# Mutating an antibody Fv against a CENP-V/GFA domain-containing protein

Target, a CENP-V/GFA domain-containing protein from Alphaproteobacteria: MPKFSGSCLCGKIKLRGNGNINVSPNCHCADCRRATGAVYATMLFITEDQVEIEGTPSTFHHKSDRGSDMEKCFCSNCGSQVFGRNSSRPGILSLRAGIIDQTELINPTVNVFLSSKVTSTPINNQLPAYDKMPN

Starting Fv, numbered sequentially along each chain: VH: EVQLVESGGGLVQPGGSLRLSCATSGYLPSILRFHWVRQAPGKGLEWVASIRVEDGETNYNQRFKGRFTISLDKSKRTAYLQMNSLRAEDTAVYYCASTGRLNKYYWGQGTLVTVSS VL: DIQMTQSPSSLSASVGDRVTITCRASQSASFFFINFLHWYQQKPGKAPKVLISYVDNLQSGVPSRFSGSGSGTDFTLTISSLQPEDFATYYCQHRNVAPQTFGQGTKVEIK

The predicted pose of the binder on its target:
């Protein structure tokens, strides 16, 4: 199974990973846009037992539209968002794809929250597409 | 490398109690969860319970409702299974297992519990 | 509760044979596209070991003749060319929600 690594911009938070990455959403929701400062977020859905985090991320807690407890984890020194958690997806981390060193492992598999997509954002129409999160 | 060693098994009469221990060597922060899994003689594997190392969150197989309790003492690096109101069908080898980071999984060699008069 | 049903319960095979073991979940073992299905090998008198996690993640030290596939409710473990050390009992397990049930096991015997 593939090994991968990543870090925040300043290097104070590092990760190592071990396992196949089979799920990579492009999330177009407003929370992801505001949290990242990008017009959408590419994530890798990884189970927490596939990764090891070195350093101590800061956490912003908030509620999703569906009422789930959300955590956005970032480096307090440099601001990089590194991963998130969702109480409706226990044990799954949403790694921010941009922190991963092995960029060949970043292959989006689905577009979610297209109802909130920025009009000018192009998308790969060959991917499965959802107006919100699939059940 | 993590190693798990179970102890506390033995012969007990029906209605009795027993506490199993799972002593852990190695780096504890690399472990996410401890599990107890049992196997009756000649039978398959049966998941009993788990405990998350970070916050002590527990999950149980409801089949053992109220009779079995999992716990963790981080300072002793030991997980426990408290078994009460034991029955003959609880006779099994009890394994301690752990879910580690980076897709690593560890199993002890098991401890035999025999429930018989 | 999600029940796991393995097929067959036992089989006899020769060294070099291709062996296929199936595992069916009574409800989806998938959650947000991730399939929480593990495969274990157990030899007599020994603790089980994880062969494959999350359907297709081959554990370190496990030979490449072992592979896993499937999604949702239907999963397969394949041994492409059976070796003498592969005669054992194999279990699937879902790890999505409690209880994290195992299949009943498939015993692979030498013929």
């Amino acid at each position: 199974m593939p090994k991968f690594s990543g870090s925040c911009l300043c290097g104070k938070i590092k990760l190592r990973g071990n396992g196949n990455i089979n799920v990579s959403p492009n999330c177009h929701c407003a929370d992801c846009r505001r949290a990242t400062g990008a017009v959408y977020a590419t994530m890798l859905f990884i189970t927490e037992d596939q990764v090891e985090i070195e350093g101590t991320p800061s956490t912003f807690h908030h509620k999703s539209d569906r009422g789930s407890d959300m955590e956005k984890c970032f480096c307090s020194n440099c601001g990089s968002q590194v991963f998130g958690r969702n109480s409706s997806r226990p044990g799954i981390l949403s790694l921010r794809a941009g922190i991963i060193d092995q960029t060949e492992l970043i292959n989006p598999t689905v577009n979610v929250f297209l109802s909130s997509k920025v009009t000018s954002t192009p998308i790969n129409n060959q991917l499965p597409a959802y107006d919100k999160m699939p059940n | 490398e993590v190693q798990l060693v179970e102890s506390g098994g033995g012969l007990v009469q029906p209605g009795g109690s027993l506490r199993l221990s799972c002593a852990t060597s190695g780096y504890l922060p690399s472990i996410l969860r401890f599990h107890w899994v049992r196997q009756a003689p000649g039978k398959g594997l049966e998941w009993v319970a788990s405990i998350r190392v970070e916050d002590g969150e527990t999950n149980y197989n409801q089949r053992f409702k109220g009779r079995f309790t999992i716990s963790l003492d981080k300072s002793k690096r030991t997980a426990y299974l408290q078994m009460n109101s034991l029955r003959a069908e609880d006779t099994a080898v009890y394994y301690c297992a752990s879910t580690g980071r980076l897709n690593k999984y560890y199993w002890g060699q098991g401890t035999l519990v025999t429930v018989s008069s | 509760d999600i029940q796991m049903t393995q097929s067959p319960s036992s089989l006899s095979a020769s060294v070099g044979d291709r062996v296929t073991i199936t595992c069916r979940a009574s409800q989806s073992a998938s959650f947000f596209f991730i399939n929480f299905l593990h495969w274990y090998q157990q030899k007599p008198g020994k603790a089980p070991k994880v062969l494959i996690s999350y359907v297709d993640n081959l554990q370190s030290g496990v030979p490449s003749r072992f592979s896993g596939s499937g999604s949702g409710t239907d999963f397969t473990l394949t041994i492409s060319s059976l070796q003498p050390e592969d005669f054992a009992t194999y279990y699937c397990q879902h790890r999505n929600v409690a209880p994290q049930t195992f299949g009943q096991g498939t015993k692979v015997e030498i013929k």

All structures and effects on binding here are computed by a model, not measured.

## Heavy-chain CDR3 and the light-chain loops

Q: What do heavy-chain R101H and L102R do to the starting design, our first parent?

A: Computed binding goes down sharply. In the parent, heavy-chain Arg101 rests against target Glu52, while heavy-chain Leu102 lies across target Arg16, Gly17, Asn18, Val51 and Glu52. The mutant cannot be placed reliably on the target. A positive charge beside target Arg16 may be unwelcome, though neither mutation is tested alone.

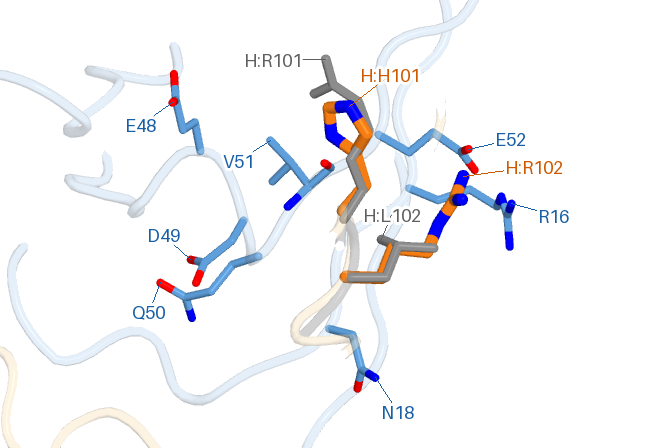
Heavy-chain R101H and L102R overlaid on the parent's pose near target Arg16, Asn18 and Glu52, with old side chains gray, new ones orange and target residues blue. In every panel, a dashed line is a polar contact in that particular model; a bond that most other predictions lack is treated as absent in the text.

Q: What about heavy-chain L102E with light-chain F33K?

A: The pair is predicted to weaken binding greatly, and again no reliable complex emerges. The parent's light-chain Phe33 contacts target Val23, Tyr130 and Pro134. Both mutations put charges where hydrophobic side chains pack, and stripping water from those charges is probably costly.

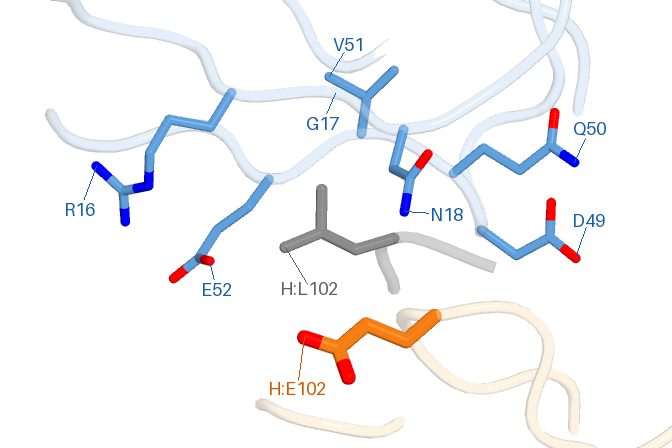
Heavy-chain L102E beside target Arg16, Asn18, Val51 and Glu52.

Q: How do light-chain F31L and A98Y fare?

A: Computed binding goes up, and this mutant becomes the parent. Light-chain Leu31 keeps the contact with target Arg89 and adds target Ile92, a natural partner for leucine, while light-chain Tyr98 makes no lasting contact. Elsewhere, heavy-chain Arg33 gains a salt bridge to target Glu48, and light-chain Phe32 and Ile34 reach target Pro134 and Val23, respectively. Neither mutation can be credited alone.

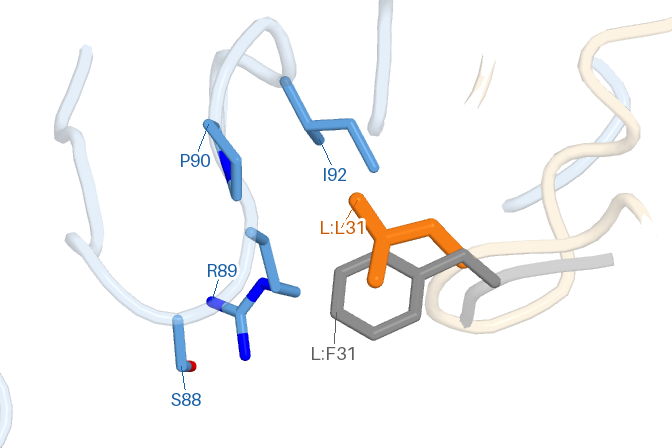
Light-chain F31L beside target Arg89, Pro90 and Ile92.

Q: What follows from light-chain N96D?

A: It is predicted to weaken binding and is dropped. Neither side chain touches the target consistently, so the contacts do not explain the loss.

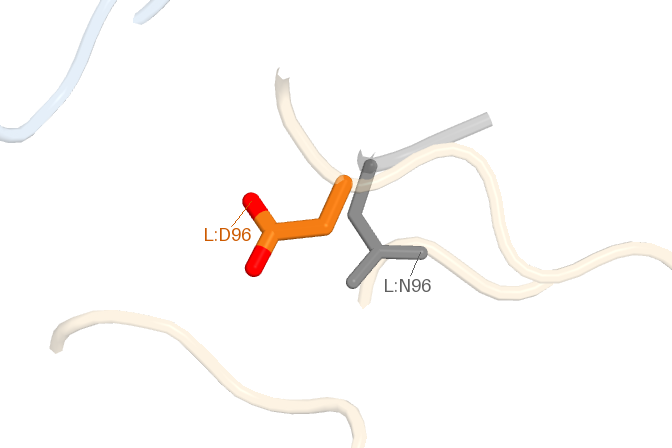
Light-chain N96D, with no target residue close enough to show.

Q: What happens with heavy-chain G100T and light-chain L58V?

A: Computed binding goes down steeply. Heavy-chain residue 100 only grazes target Asp49 before and after, and light-chain residue 58 loses a faint contact with target Met1. The Fv shifts, however, and heavy-chain Leu102 loses its packing against target Arg16 and Gly17 and its backbone hydrogen bond to target Asn18. New salt bridges to target Glu71 and Arg85 do not compensate. Glycine may permit a loop shape that threonine resists.

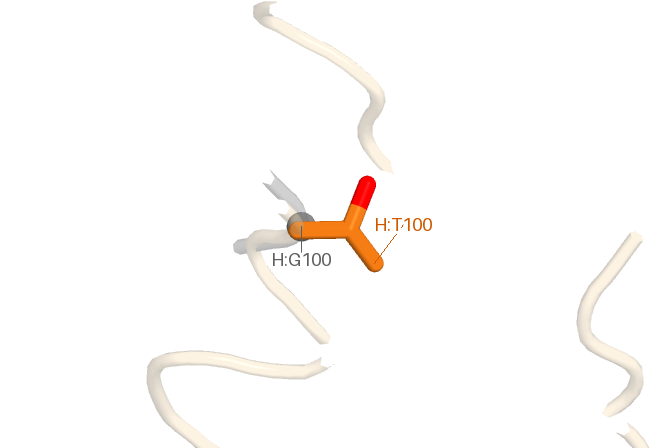
Heavy-chain G100T, with the parent overlaid on the new pose and no target residue close enough to show.

## Light-chain CDR1 and the heavy-chain loops

Q: What does light-chain F33Q do?

A: It is predicted to weaken binding greatly. Phenylalanine touches target Val23 and Pro134, but glutamine keeps only Val23. Light-chain Ile34 also loses target Val23 and Phe45, and heavy-chain Leu102 loses its hydrogen bond to target Asn18. A polar amide seems a poor match for this hydrophobic patch.

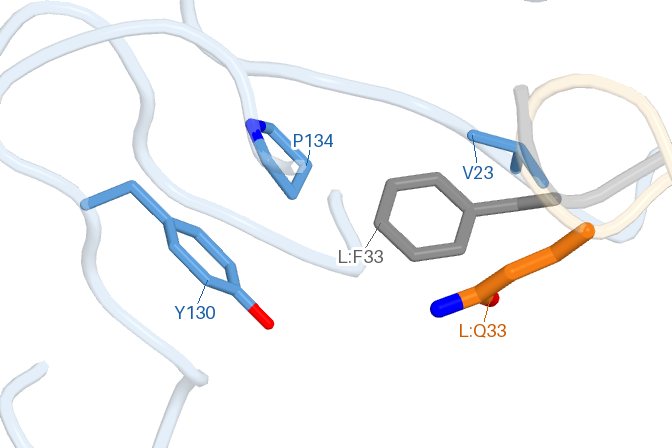
Light-chain F33Q near target Val23, Tyr130 and Pro134.

Q: And light-chain F33W?

A: Computed binding goes up, and the mutation is kept. Tryptophan retains target Val23 and Pro134 and adds target Phe45, Val110 and Met133, although light-chain Phe32 lets go of target Pro134. The larger ring probably covers more of the nonpolar surface, which would also explain why glutamine does poorly.

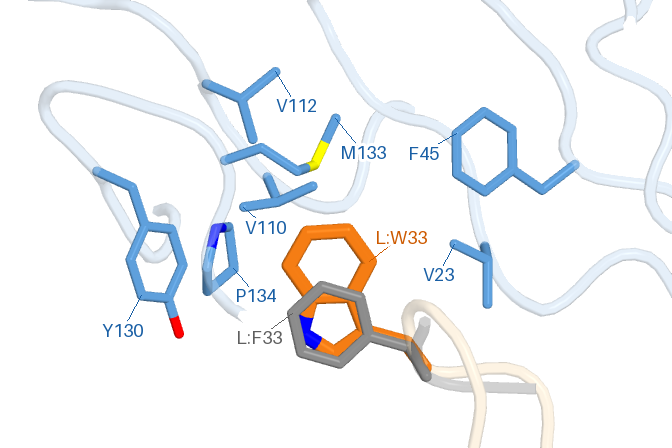
Light-chain F33W among target Val23, Phe45, Val110, Met133 and Pro134.

Q: How do heavy-chain R52F and R101S fare?

A: Computed binding goes down sharply. Heavy-chain Phe52 brushes target Glu48, where arginine had no steady partner, and heavy-chain Ser101 still touches target Glu52. Yet the Fv moves, losing hydrogen bonds to target Asn18 and Asn20 and the contact of light-chain Ile34 with target Val23. The damage appears indirect, and either mutation could be responsible.

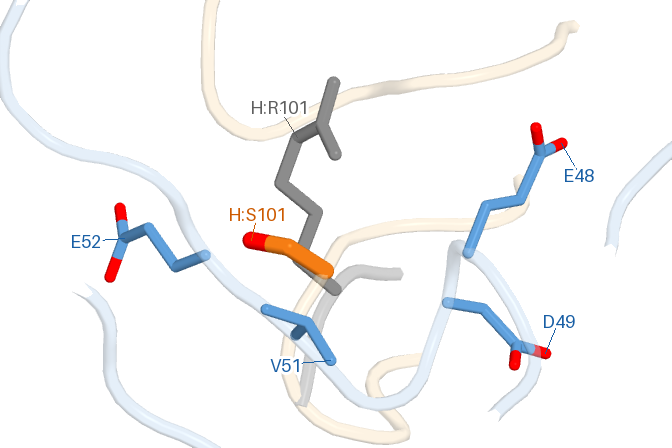
Heavy-chain R101S near target Glu48, Asp49 and Glu52.

Q: What is the effect of light-chain F32A?

A: It is predicted to strengthen binding and is carried forward. Alanine gives up target Met133 but still meets target Phe45 and Arg89, and light-chain Ile34 gains target Thr47. With light-chain Trp33 already reaching that methionine, a second large ring may simply crowd the loop.

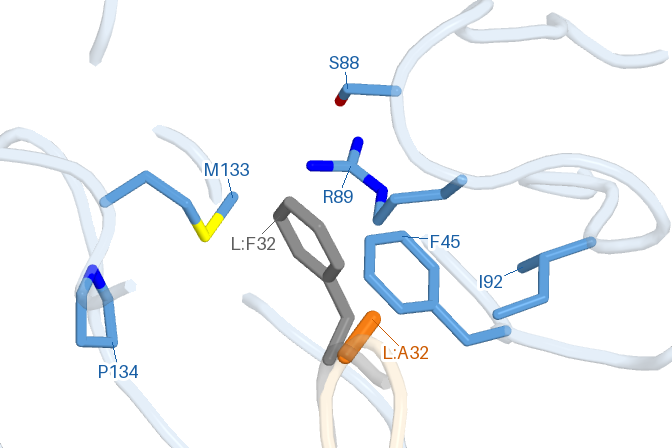
Light-chain F32A near target Phe45, Arg89 and Met133.

Q: What comes of heavy-chain F34L with light-chain P99T?

A: Computed binding goes up, giving a new parent. Neither position holds a target contact before or after. However, light-chain Arg95 gains a salt bridge to target Asp49, and light-chain Val97 and Tyr98 settle against target Pro90, while some packing on target Thr47 and Asp49 is lost. The pair may act by adjusting how the loops sit.

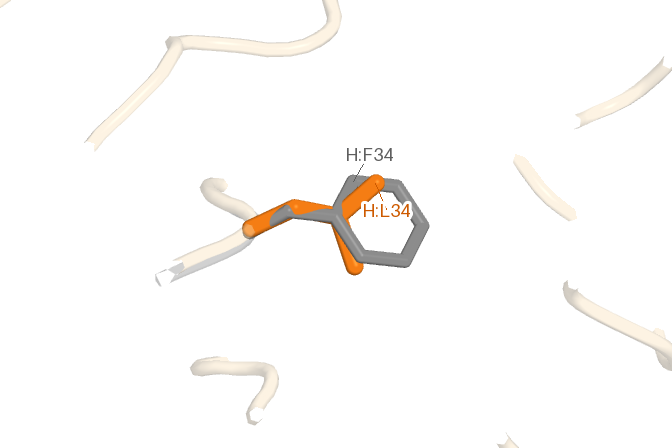
Heavy-chain F34L, with no target residue close enough to show.

Q: How does light-chain F36I fare?

A: It is predicted to weaken binding greatly. Phenylalanine reaches target Ile92, whereas isoleucine finds no steady partner. Despite some new packing elsewhere, light-chain Arg95 loses its salt bridge and light-chain Ile34 loses target Val23. Hydrophobicity alone seems insufficient here without the ring's reach and shape.

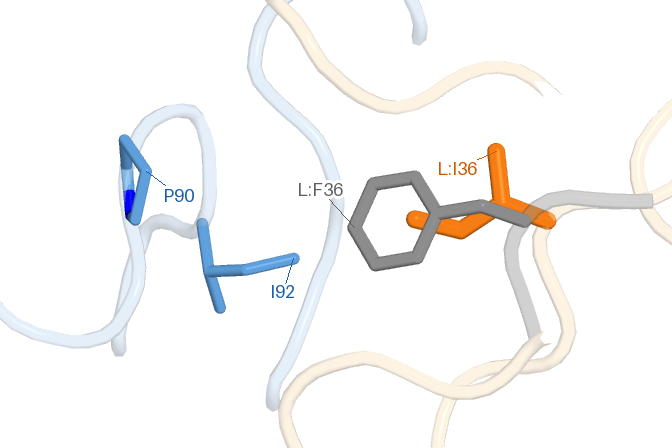
Light-chain F36I near target Pro90 and Ile92.

## The CDR3 loops and light-chain CDR2

Q: What does light-chain Y98D do?

A: Computed binding stays about level, and the parent is retained. Tyrosine lies against target Pro90, while aspartate only skims it, suggesting that this contact contributes little.

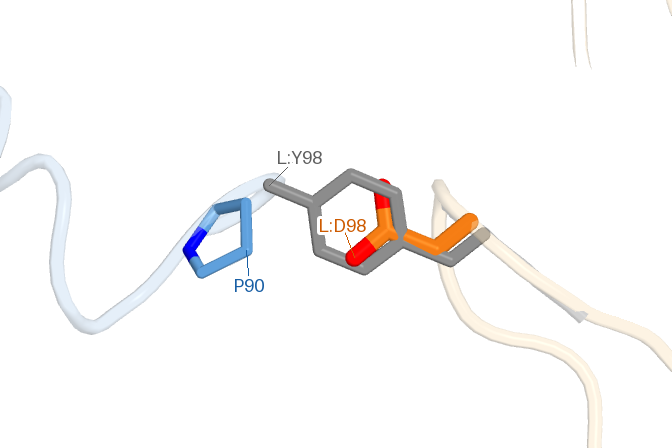
Light-chain Y98D beside target Pro90.

Q: What about heavy-chain N103K?

A: Predicted binding hardly changes, so asparagine stays. Lysine gains a salt bridge to target Asp49, a hydrogen bond to target Thr47 and wider packing, but gives up the hydrogen bond to the backbone of target Asn18. Light-chain Arg95 meanwhile loses its own bridge to that aspartate, so the gains and losses may cancel.

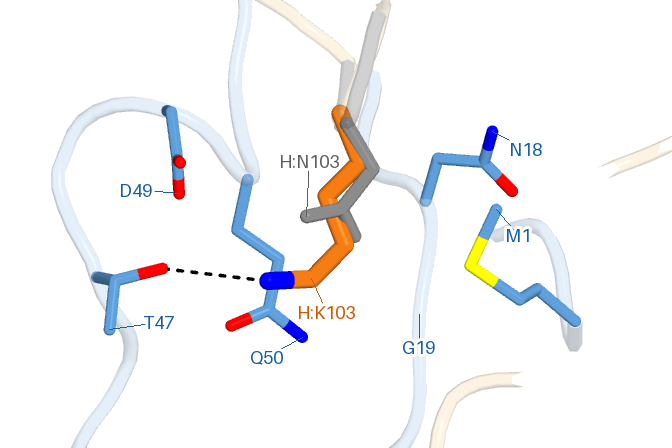
Heavy-chain N103K among target Met1, Asn18, Thr47 and Asp49.

Q: What happens with light-chain L58E?

A: Computed binding is essentially unchanged, and the mutation is not kept. Leucine and glutamate both merely graze target Met1, as expected of a tolerant position at the rim.

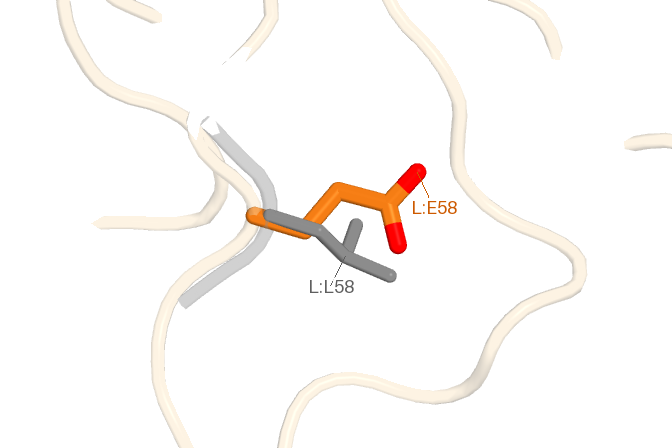
Light-chain L58E, with no target residue close enough to show.

Q: How do heavy-chain Y105R and light-chain Y54W fare?

A: Together they are predicted to weaken binding severely. In the parent, both tyrosines hydrogen-bond to target Asp49. The arginine substitutes a salt bridge, but the tryptophan keeps only target Thr47. Heavy-chain Arg33 also loses its bridge to target Glu48, and packing on target Asn18 and Val23 thins. Well-placed hydroxyls may serve this aspartate better than an added charge.

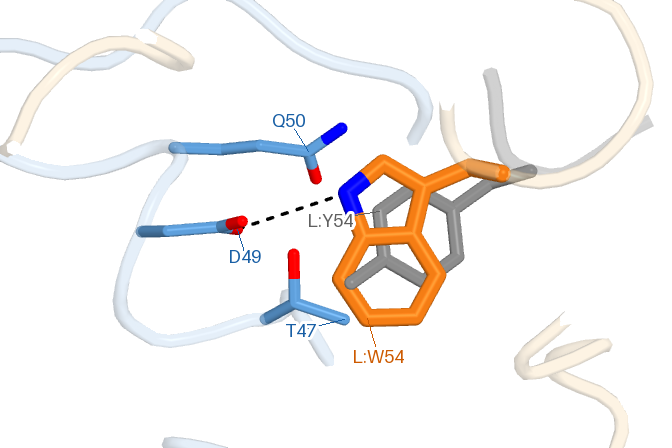
Light-chain Y54W near target Thr47, Asp49 and Gln50.

Q: What follows from light-chain N57W and Q59M?

A: Computed binding holds roughly steady, and the parent stands. Light-chain Trp57 trades asparagine's hydrogen bonds to target Asn20 for packing along target Lys3, Asn18, Gly19 and Asn20. Light-chain residue 59 loses a marginal contact with target Met1. The extra packing plausibly offsets the lost polar bonds.

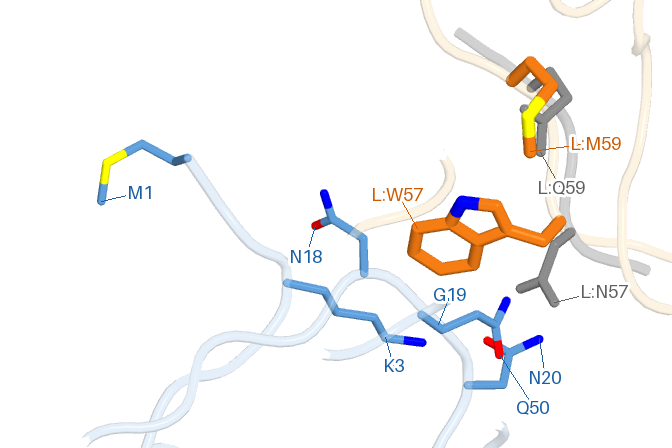
Light-chain N57W and Q59M near target Met1, Lys3, Asn18 and Asn20.

Q: What do light-chain Y54K and L58Q do?

A: Computed binding goes down sharply, leaving no trustworthy placement of the Fv. The parent's light-chain Tyr54 sits against target Thr47 and Asp49 and hydrogen-bonds to the latter. Since light-chain position 58 tolerates glutamate, losing the tyrosine is the likelier cause, even though lysine's charge complements aspartate.

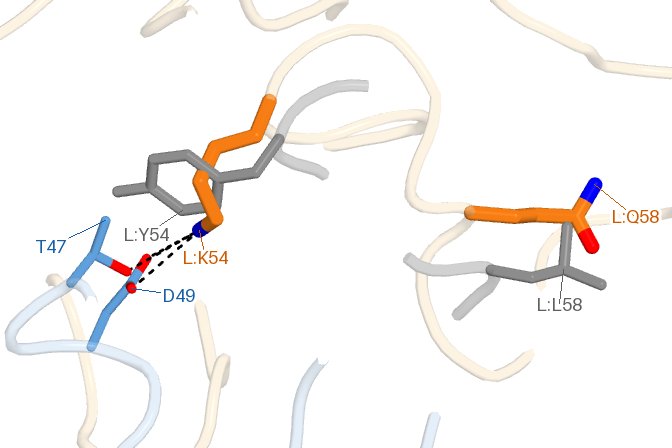
Light-chain Y54K and L58Q near target Thr47 and Asp49.

## What the target wants from a binder

The best design carries heavy-chain F34L and light-chain F31L, F32A, F33W, A98Y and P99T. Its computed binding is far above that of the starting Fv, and its interface is modelled with confidence.

Its sequence: VH: EVQLVESGGGLVQPGGSLRLSCATSGYLPSILRLHWVRQAPGKGLEWVASIRVEDGETNYNQRFKGRFTISLDKSKRTAYLQMNSLRAEDTAVYYCASTGRLNKYYWGQGTLVTVSS VL: DIQMTQSPSSLSASVGDRVTITCRASQSASLAWINFLHWYQQKPGKAPKVLISYVDNLQSGVPSRFSGSGSGTDFTLTISSLQPEDFATYYCQHRNVYTQTFGQGTKVEIK

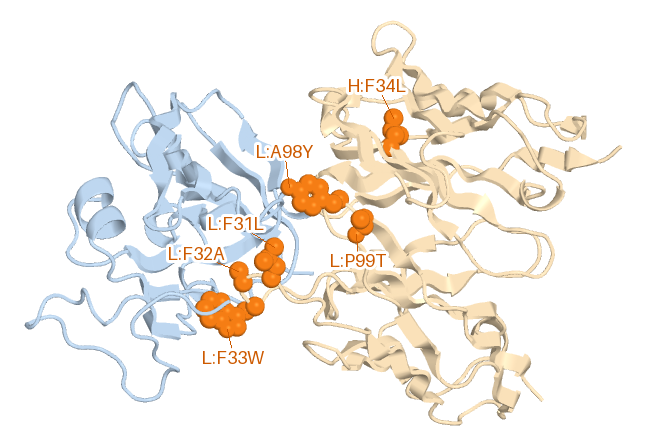
The whole final complex, with the target pale blue, the binder pale orange and side chains that differ from the start as orange spheres.

On the target's hydrophobic patch around Val23, Val110, Met133 and Pro134, the predictions favor a large aromatic at light-chain 33, with tryptophan the best tried, beside a small residue at light-chain 32. Light-chain Leu31, Ile34 and Phe36 gather around target Ile92, and Phe36 appears to need its ring.

At the target's acidic Glu48 and Asp49, they favor hydrogen bonds from light-chain Tyr54 and heavy-chain Tyr105, with salt bridges from heavy-chain Arg33 and light-chain Arg95. Along the neighboring target strands, they favor retaining heavy-chain Gly100, Arg101 and hydrophobic Leu102. The evidence for those three and for both tyrosines comes only from double mutants.

The predictions argue against polar or charged replacements at light-chain 33 and heavy-chain 102, aspartate at light-chain 96, and changes that shift the Fv. Light-chain 57, 58, 59 and 98 and heavy-chain 103 appear more forgiving.